A binder at this site has to cover a chemically mixed surface. Lysines and glutamates sit among small and aliphatic residues on the helices, next to a stretch of strand and a lysine-bearing loop. Covering such a surface means displacing water, and any polar group that loses its water needs a new partner. The target is a bacterial protein of the GIY-YIG nuclease family, possibly a single domain of it, and the binder is an antibody Fv.

Target sequence: MEEWHLYLVRTRAGALYTGVAKDVDRRLVEHEASKGKGAKYLRSKGPFKLTYQARIGSRALALKVEAGVKRLSKQKKEELVAAKPKREALLKILAIQSSA

Starting Fv: VH: EVQLVESGAEVKKPGASVKVSCKASGYTSTAYILTWVRQAPGQGLEWMGWILTSFKVRNYAQRLQGRVTMTTDTSTSTAYMELRSLRSDDTAVYYCARRGINVSPDDYNWPGPWGQGTLVTVSS VL: DIQMTQSPSSLSASVGDRVTITCRASQSIYYNLNWYQQKPGKAPKLLISAFNRLQSGVPSRFSGSGSGTDFTLTISSLQPDDFATYYCQQDFFTPYTFGQGTKLEIK

Predicted starting complex, target first:
């Protein structure tokens, strides 16, 4: 079924951008394109390196995770990139309870 | 500069447990990733798992889940890896490796120092 | 799990030779590949992270290239200190799998 992923990309200048997508490869292509479909923040900041990706699940949970990651400091985001936690560890890091 | 010293070699019988220690010296950061990797004689490297101290989260290789526990003791700057229900194919050199966090962004993606390795021999 | 396949498994070379070692991932790991050097009885030593980023203190004769699934370690002019076993490792998907190794021998 549909599975949403959290991902982080590094810009040419070294900044980290957080996003969610069902198809991260397609989303990365959109970010690299000079036309229209990529995130406005990423315009002219390529090339992009995918540094972290985690399968999350539902869209609602993925949006919650995205918001949590975006609230982290730059240093804490770098910790995620270094550790590359799977879904369960990421949820614990963000203090997000999954329905179980 | 951080140095990691592991505990001495051990000989165990099948079914026993082993606990390898990894002591850090020269430390200046409280947040790090500690990784354990093992290498059977004449074989390649196998990632076992890590512990992320800043978030107090652990991740183990699935084939070792249930048999391995990784812990830290911040008061002694020592990490531990315990492997239970030992089998002969657990004979290996066990390495700890440390990765600093809360250093410059460029350092987050690079493994830090490694311990010298601990030989664990499992034989009947 | 991501399988990492190195080629060749071993090779013999002379001092001064240009050496290449390849590493192939079973699916895209983008740029998340590390190269390690290991000498007998010693712990692995990181040479290159993020496919082409030389670790501090690593000689410039070492270089890395590639992306996606195919990566190469190159030693431009082999030195006596370079005879060792080399491992690639992906660090994008847990478990962080290693290649099986490439043993580089004199002659």

All structures and outcomes here are computed, with each effect judged by comparing predicted interfaces rather than by experiment. Numbering runs sequentially along each chain instead of following an antibody scheme. Binder residues are marked VH or VL, and unmarked residues belong to the target.

At the start, VH lies against the helical surface around E79, A82, A83 and I93. VL reaches D25, the strand from K49 to Q53, and the loop from K84 to K86. Each trial edits the best design so far, called the reference, and is compared with it.

## Trial 1: VL F51A

VL F51, in CDR-L2, only grazes the target's K49. With alanine in its place, predicted binding is stronger, and the edit enters the reference.

The alanine makes no steady contact. Elsewhere, VL Y96 gains a hydrogen bond to the K84 backbone, and VH L52 loses its packing on A83. Removing a bulky, little-used ring may let the Fv settle differently, though the contacts do not establish this.

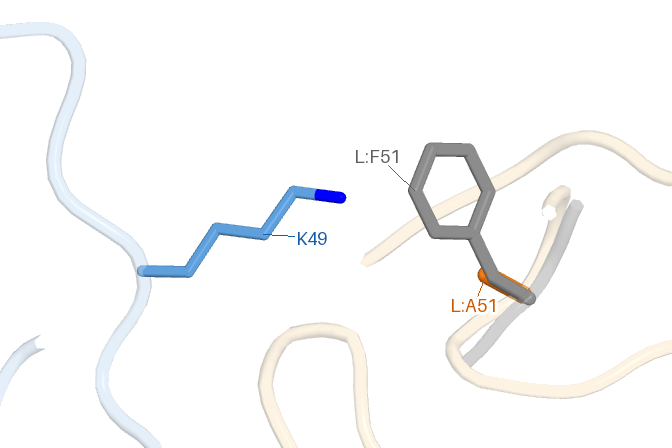
VL F51A beside K49, with the old side chain in gray, the new one in orange and target residues in blue. Here and below, any dashes link polar atoms that lie close in one sampled model; the text goes by what most predictions agree on, which may be fewer bonds.

## Trial 2: VH F55I + VH Y108I + VL Y30H

Three aromatic residues change together. VH F55 packs on K76 and I93, VH Y108 rests on R10, and VL Y30 hydrogen-bonds to D25 while packing on it and L50. The variant ranks far lower.

No reliable pose emerges, so its contacts cannot be read. Smaller side chains may leave several patches poorly covered, but the loss cannot be pinned on any one edit.

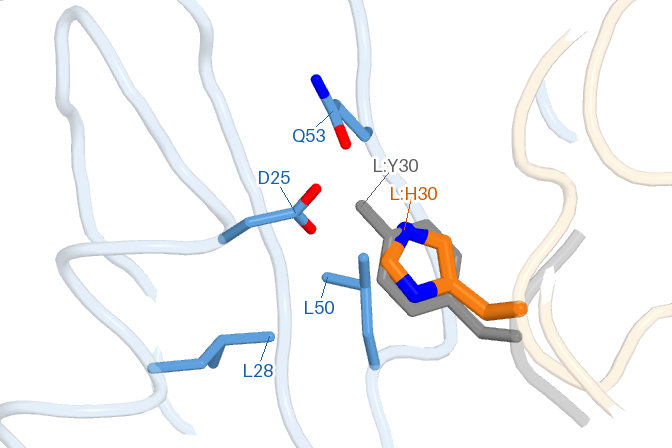
VL Y30H with the target's D25, L28, L50 and Q53.

## Trial 3: VL Y31E

VL Y31, in CDR-L1, lies against K49. Replacing it with glutamate leaves predicted binding about the same, so tyrosine stays.

The glutamate also packs on K49, but forms no salt bridge, and the bond from VL Y96 to the K84 backbone disappears. Opposite charges on an exposed surface often gain little from proximity, since water already satisfies both.

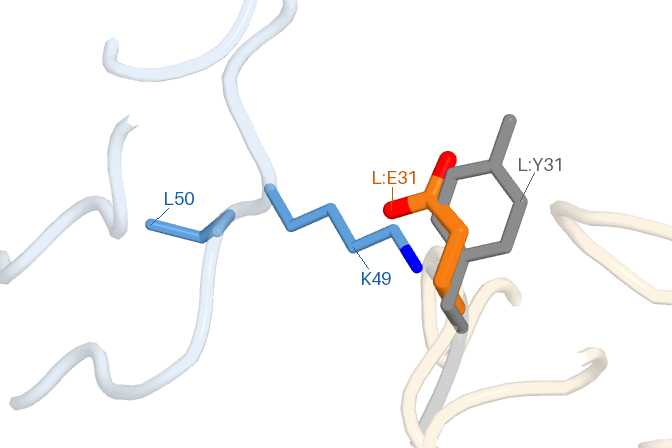
VL Y31E with the target's K49 and L50.

## Trial 4: VH I101V

VH I101, in CDR-H3, packs on E79, and valine shortens it by one carbon. The predicted effect is neutral, and the reference is unchanged.

Valine still reaches E79, although the VL Y96 bond to K84 again drops out. The extra carbon of isoleucine appears to add little.

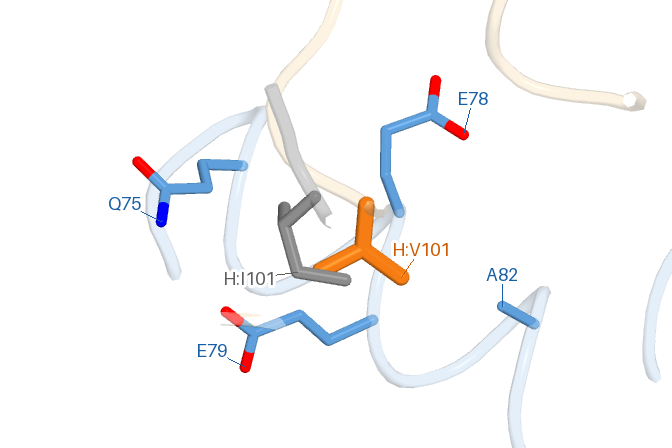
VH I101V with the target's Q75, E78, E79 and A82.

## Trial 5: VH W50N + VL F92S

VH W50 hydrogen-bonds to the A83 backbone and packs on A83 and P85. VL F92, in CDR-L3, spreads across L50, T51, Y52 and Q53. With both made small and polar, predicted binding is much weaker.

The Fv can no longer be placed with confidence. Lost nonpolar coverage is a plausible cause, although the two edits cannot be separated.

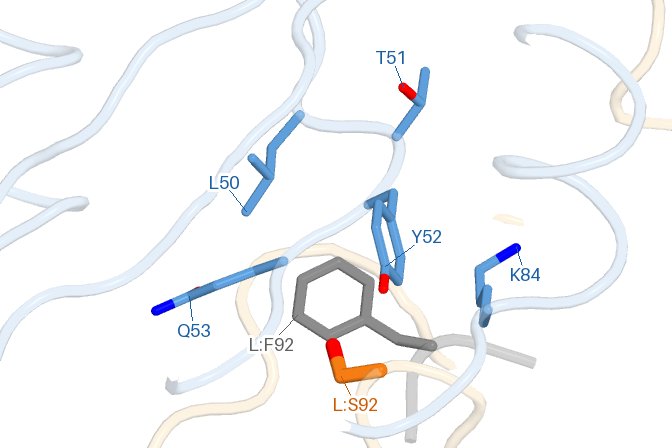
VL F92S with the target's strand from L50 to Q53, and K84.

## Trial 6: VL F92N

Here VL F92 changes alone, exchanging its ring over L50 to Q53 for an amide. The design ranks lower, and phenylalanine is retained.

The pose is again uncertain, this time because of a single edit. A short polar side chain probably cannot cover L50 and Y52 as a larger nonpolar one does.

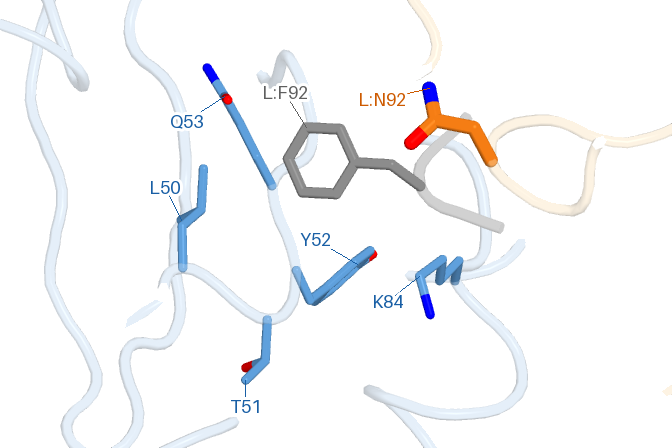
VL F92N with the target's L50, T51, Y52, Q53 and K84.

## Trial 7: VH V57W + VH N59E + VL F92D

VH V57 packs on I93, VH N59 barely reaches K86, and VL F92 covers the strand. The predicted effect of changing all three is strongly negative.

No dependable pose is found. Aspartate at VL 92 would put a charge against a partly nonpolar patch, in keeping with the asparagine result. Tryptophan might also crowd I93, but the share of each edit is unknown.

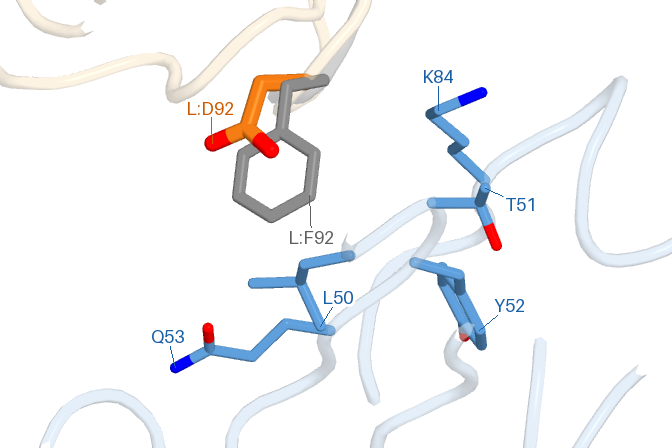
VL F92D, with the variant laid onto the earlier design's pose, beside the target's L50 to Q53 and K84.

## Trial 8: VH F55L + VH Y108F

Both edits are conservative by the usual standards. VH F55 sits against K76 and I93, and VH Y108 against R10. The pair ranks far below the reference.

Its placement is too uncertain to show contacts. Both variants that put an aliphatic residue at VH 55 lose heavily, suggesting that the flat ring fits best. Both also remove the VH Y108 hydroxyl, however, so either position could be responsible.

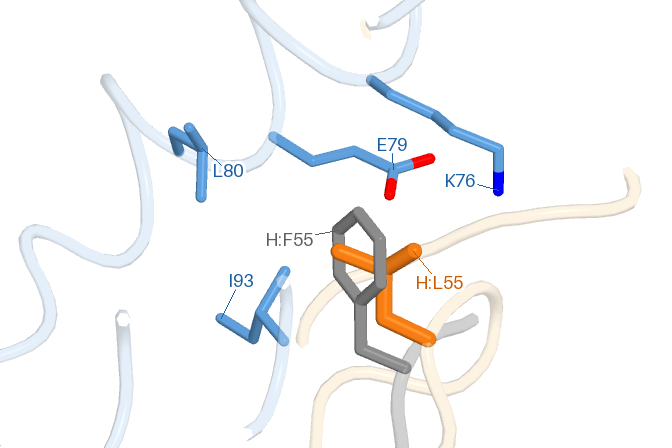
VH F55L with the target's K76, E79, L80 and I93.

## Trial 9: VL N52S

VL N52, in CDR-L2, makes only glancing contact with K49. Serine gives weaker predicted binding and is not kept.

The shorter side chain has no steady target contact. Losing so faint a touch hardly explains the result, and an effect on loop shape is only a possibility.

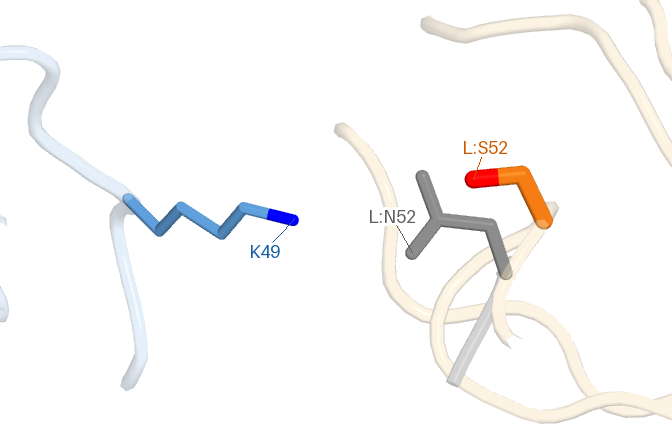
VL N52S beside the target's K49.

## Trial 10: VL T94L

VL T94, in CDR-L3, packs on K86 and hydrogen-bonds to it through the backbone. The leucine variant ranks higher and becomes the reference.

Leucine packs on K84. VH L52 regains A83, while the bond between VL Y96 and the K84 backbone is lost. A lysine has a long hydrocarbon stem beneath its charged tip, and covering that stem likely makes up for the lost polar contacts.

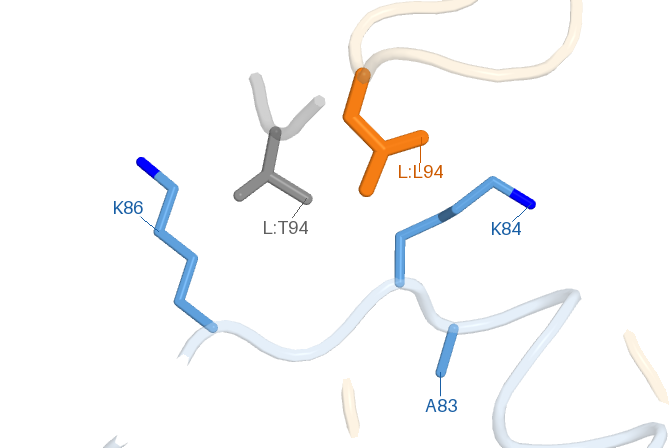
VL T94L with the target's A83, K84 and K86.

## Trial 11: VL L94N

The new VL L94, resting on K84, is exchanged for asparagine, which is similar in size but polar. The predicted effect is negative, so leucine stays.

Asparagine hydrogen-bonds to the backbones of A83 and K84, and its own backbone bonds to K86. These bonds may merely replace ones made with water, while the leucine's packing is given up. Of the three residues tried here, the most hydrophobic fares best.

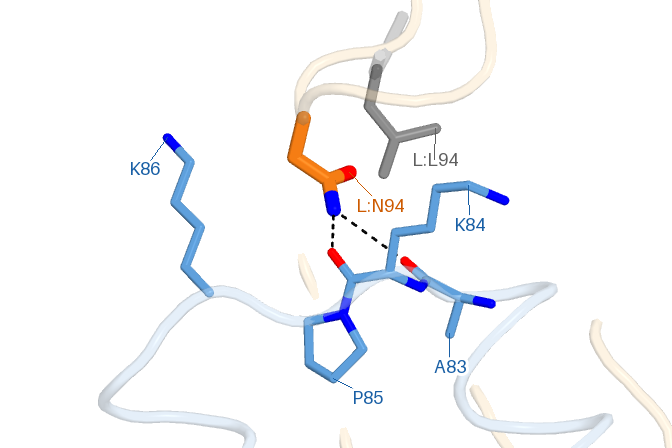
VL L94N with the target's A83, K84, P85 and K86.

## Trial 12: VH D107E + VL Y96F

VH D107 has no steady target contact, and VL Y96 now hydrogen-bonds to the A82 backbone. Together the edits give stronger predicted binding, and both are carried forward.

VL F96 packs on K84, VH E107 remains out of contact, and VH L52 slips off A83. The tyrosine's hydrogen bonds have shifted between models, so its hydroxyl may have been dispensable. That would fit the nonpolar preference at VL 94, but neither edit is tested alone.

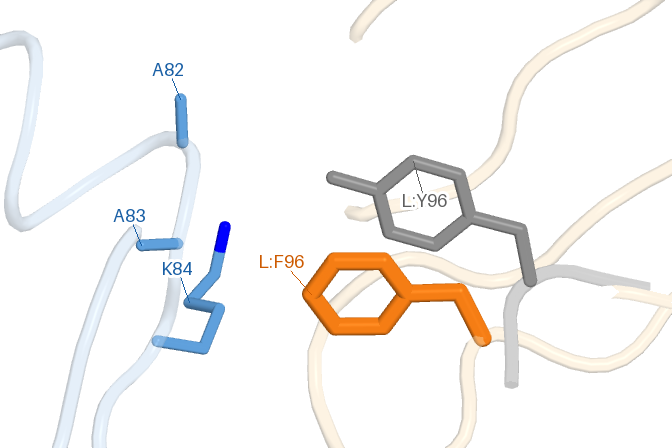
VL Y96F with the target's A82, A83 and K84.

## Trial 13: VH A31S

VH A31, in CDR-H1, brushes Q75 and E79. Adding a hydroxyl makes no real difference to the ranking, and alanine remains.

Serine packs on both residues and hydrogen-bonds to them. VH V103 also gains packing on K74 and Q75, plus a backbone bond to K74. A richer set of contacts thus brings no predicted gain, perhaps because these polar groups are equally well served by water.

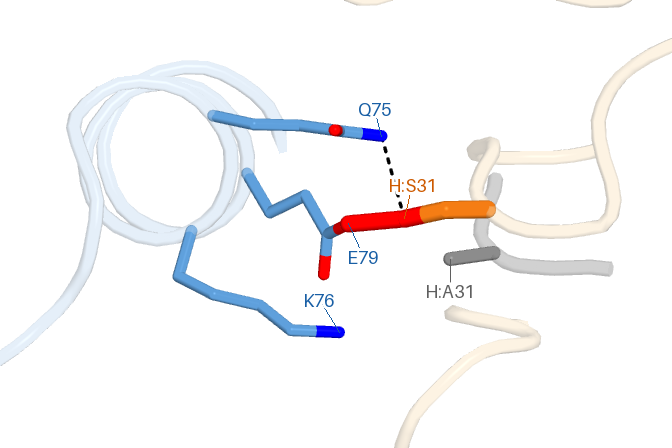
VH A31S with the target's Q75, K76 and E79.

## Trial 14: VH K56D + VL N32H + VL F92M

VH K56 sits at the edge of contact with K92. VL N32 hydrogen-bonds to the L50 backbone, and VL F92 packs on L50, T51 and Y52. The combination ranks higher, and all three edits join the reference.

VL H32 keeps the backbone bond and adds packing on T51, while VL M92 covers L50 and Y52. VH D56 still only skims K92, though reversing its charge may relieve repulsion. VH L52 returns to A83 and VH V103 meets Q75, whereas VL A50 and VL N52 lose hydrogen bonds to K49.

No single edit can take the credit. Still, methionine is accommodated at VL 92, where every variant with a short polar residue ranked lower. The position seems to need nonpolar bulk, with or without a ring.

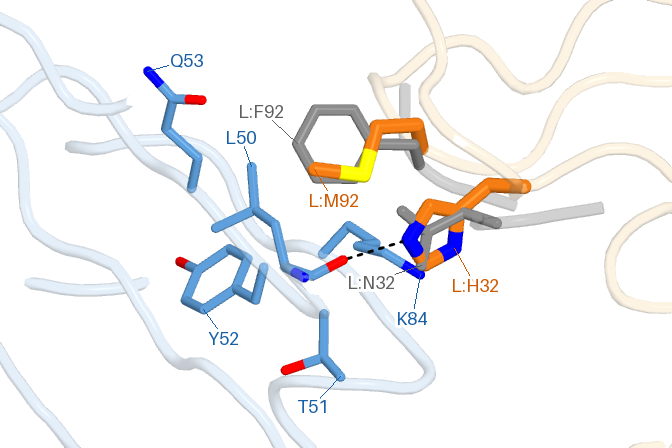
VL F92M and VL N32H with the target's L50 to Q53 and K84.

## Trial 15: VH I33V + VH E107N

VH I33 packs on A82 and A83, while VH E107 has no steady partner on the target. Predicted binding is essentially unchanged, and neither edit is adopted.

Valine covers the same alanines, asparagine stays out of contact, and VL M92 picks up K84. Unless the effects cancel, VH 33 accepts either branched residue and the charge at VH 107 matters little.

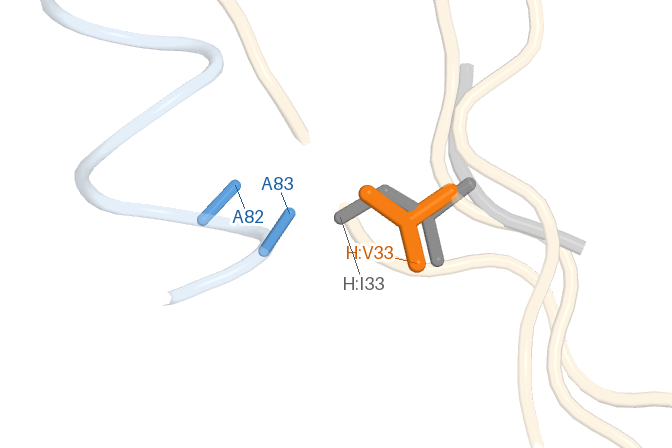
VH I33V with the target's A82 and A83.

## Trial 16: VH L52K + VH S104N

VH L52 rests on A83, and VH S104 makes no lasting target contact. With lysine and asparagine in these places, predicted binding is far weaker.

The model yields no trustworthy pose. Burying a charge against an alanine would be costly, making the lysine the likelier cause, but the asparagine could also disturb CDR-H3.

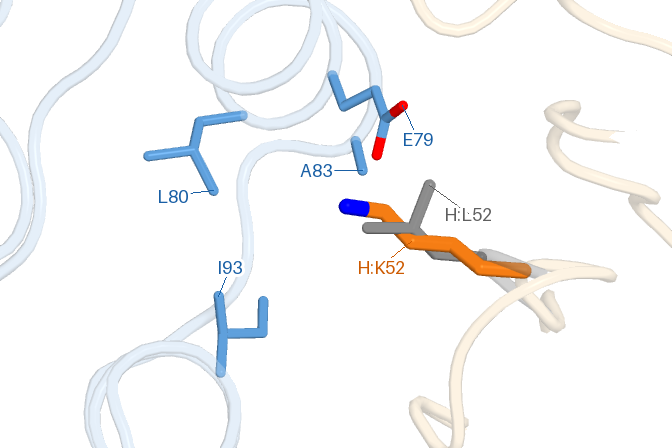
VH L52K, with the variant laid onto the earlier design's pose, beside the target's E79, L80, A83 and I93.

## Trial 17: VH P105A

VH P105, in CDR-H3, scarcely touches G14. The alanine variant ranks level with the reference, which keeps its proline.

Alanine has no steady contact, and VH Y108 gains packing on E78. The rigidity of proline does not appear essential here.

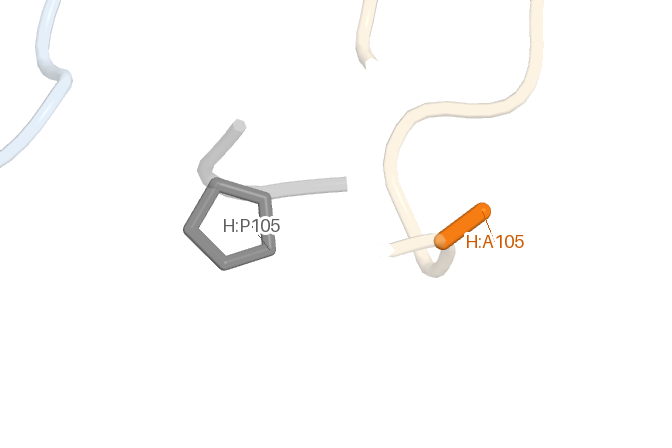
VH P105A, with the old binder laid onto the new pose and no target residue close enough to draw.

## Trial 18: VH S54K

VH S54, in CDR-H2, hydrogen-bonds to E79, and the edit offers that glutamate a lysine instead. The predicted effect is large and negative, so serine stays.

No convincing pose remains. Lysine may be too long for a spacing that suits serine, and its charge could come near K76. Opposite charges help only if the geometry lets them pair.

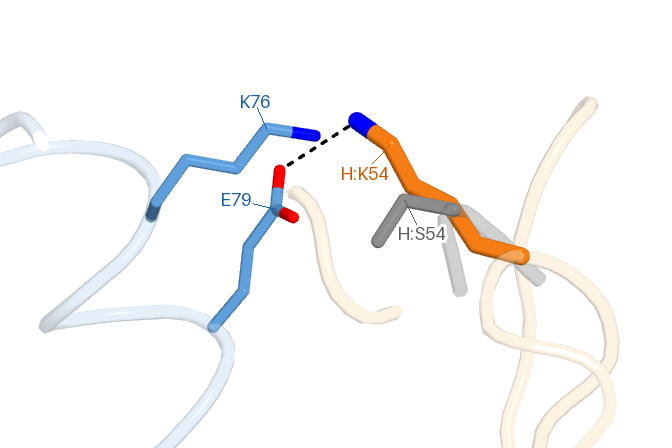
VH S54K with the target's K76 and E79.

## What this target asks of a binder

The best design overall is the reference from trial 14. It carries VH K56D + VH D107E and VL N32H + VL F51A + VL F92M + VL T94L + VL Y96F. It ranks far higher than the start, and its interface is predicted with confidence.

Final Fv: VH: EVQLVESGAEVKKPGASVKVSCKASGYTSTAYILTWVRQAPGQGLEWMGWILTSFDVRNYAQRLQGRVTMTTDTSTSTAYMELRSLRSDDTAVYYCARRGINVSPDEYNWPGPWGQGTLVTVSS VL: DIQMTQSPSSLSASVGDRVTITCRASQSIYYHLNWYQQKPGKAPKLLISAANRLQSGVPSRFSGSGSGTDFTLTISSLQPDDFATYYCQQDMFLPFTFGQGTKLEIK

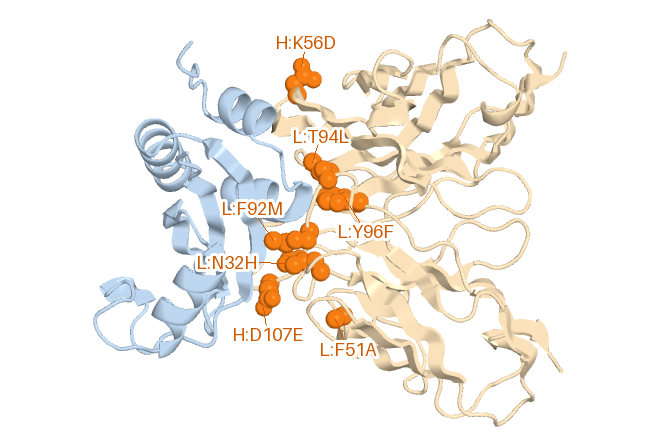
The whole final complex, with the target in pale blue, the binder in pale orange and side chains that differ from the start as orange spheres.

On the helices, the predictions favor a largely nonpolar cover. VH I33, VH W50 and VH L52 gather around A83, VH F55 and VH V57 meet I93, and VH I101 lies on E78 and E79. Valine appears adequate at VH 33 and VH 101. The rings at VH 50 and VH 55 are worth keeping, though they were only changed alongside other edits. VH 54 favors its small serine, bonded to E79.

Along the strand, the predictions favor methionine or phenylalanine at VL 92, over L50 and Y52. Beside it, VL H32 bonds to the L50 backbone and VL Y30 to D25. In CDR-L2, alanine is preferred to phenylalanine at VL 51, and asparagine to serine at VL 52. At the lysine-bearing loop, the favored residues are again nonpolar: in the final model, VL L94 packs on P85 and K86, and VL F96 on K84.

The predictions argue against short polar residues at VL 92 and VL 94, against lysine at VH 54 and probably VH 52, and against stripping several aromatic contacts at once. They give little reward for extra surface hydrogen bonds or nominally matched charges. What they favor is close nonpolar packing, including on the stems of the target's charged residues, with well-placed hydrogen bonds alongside it.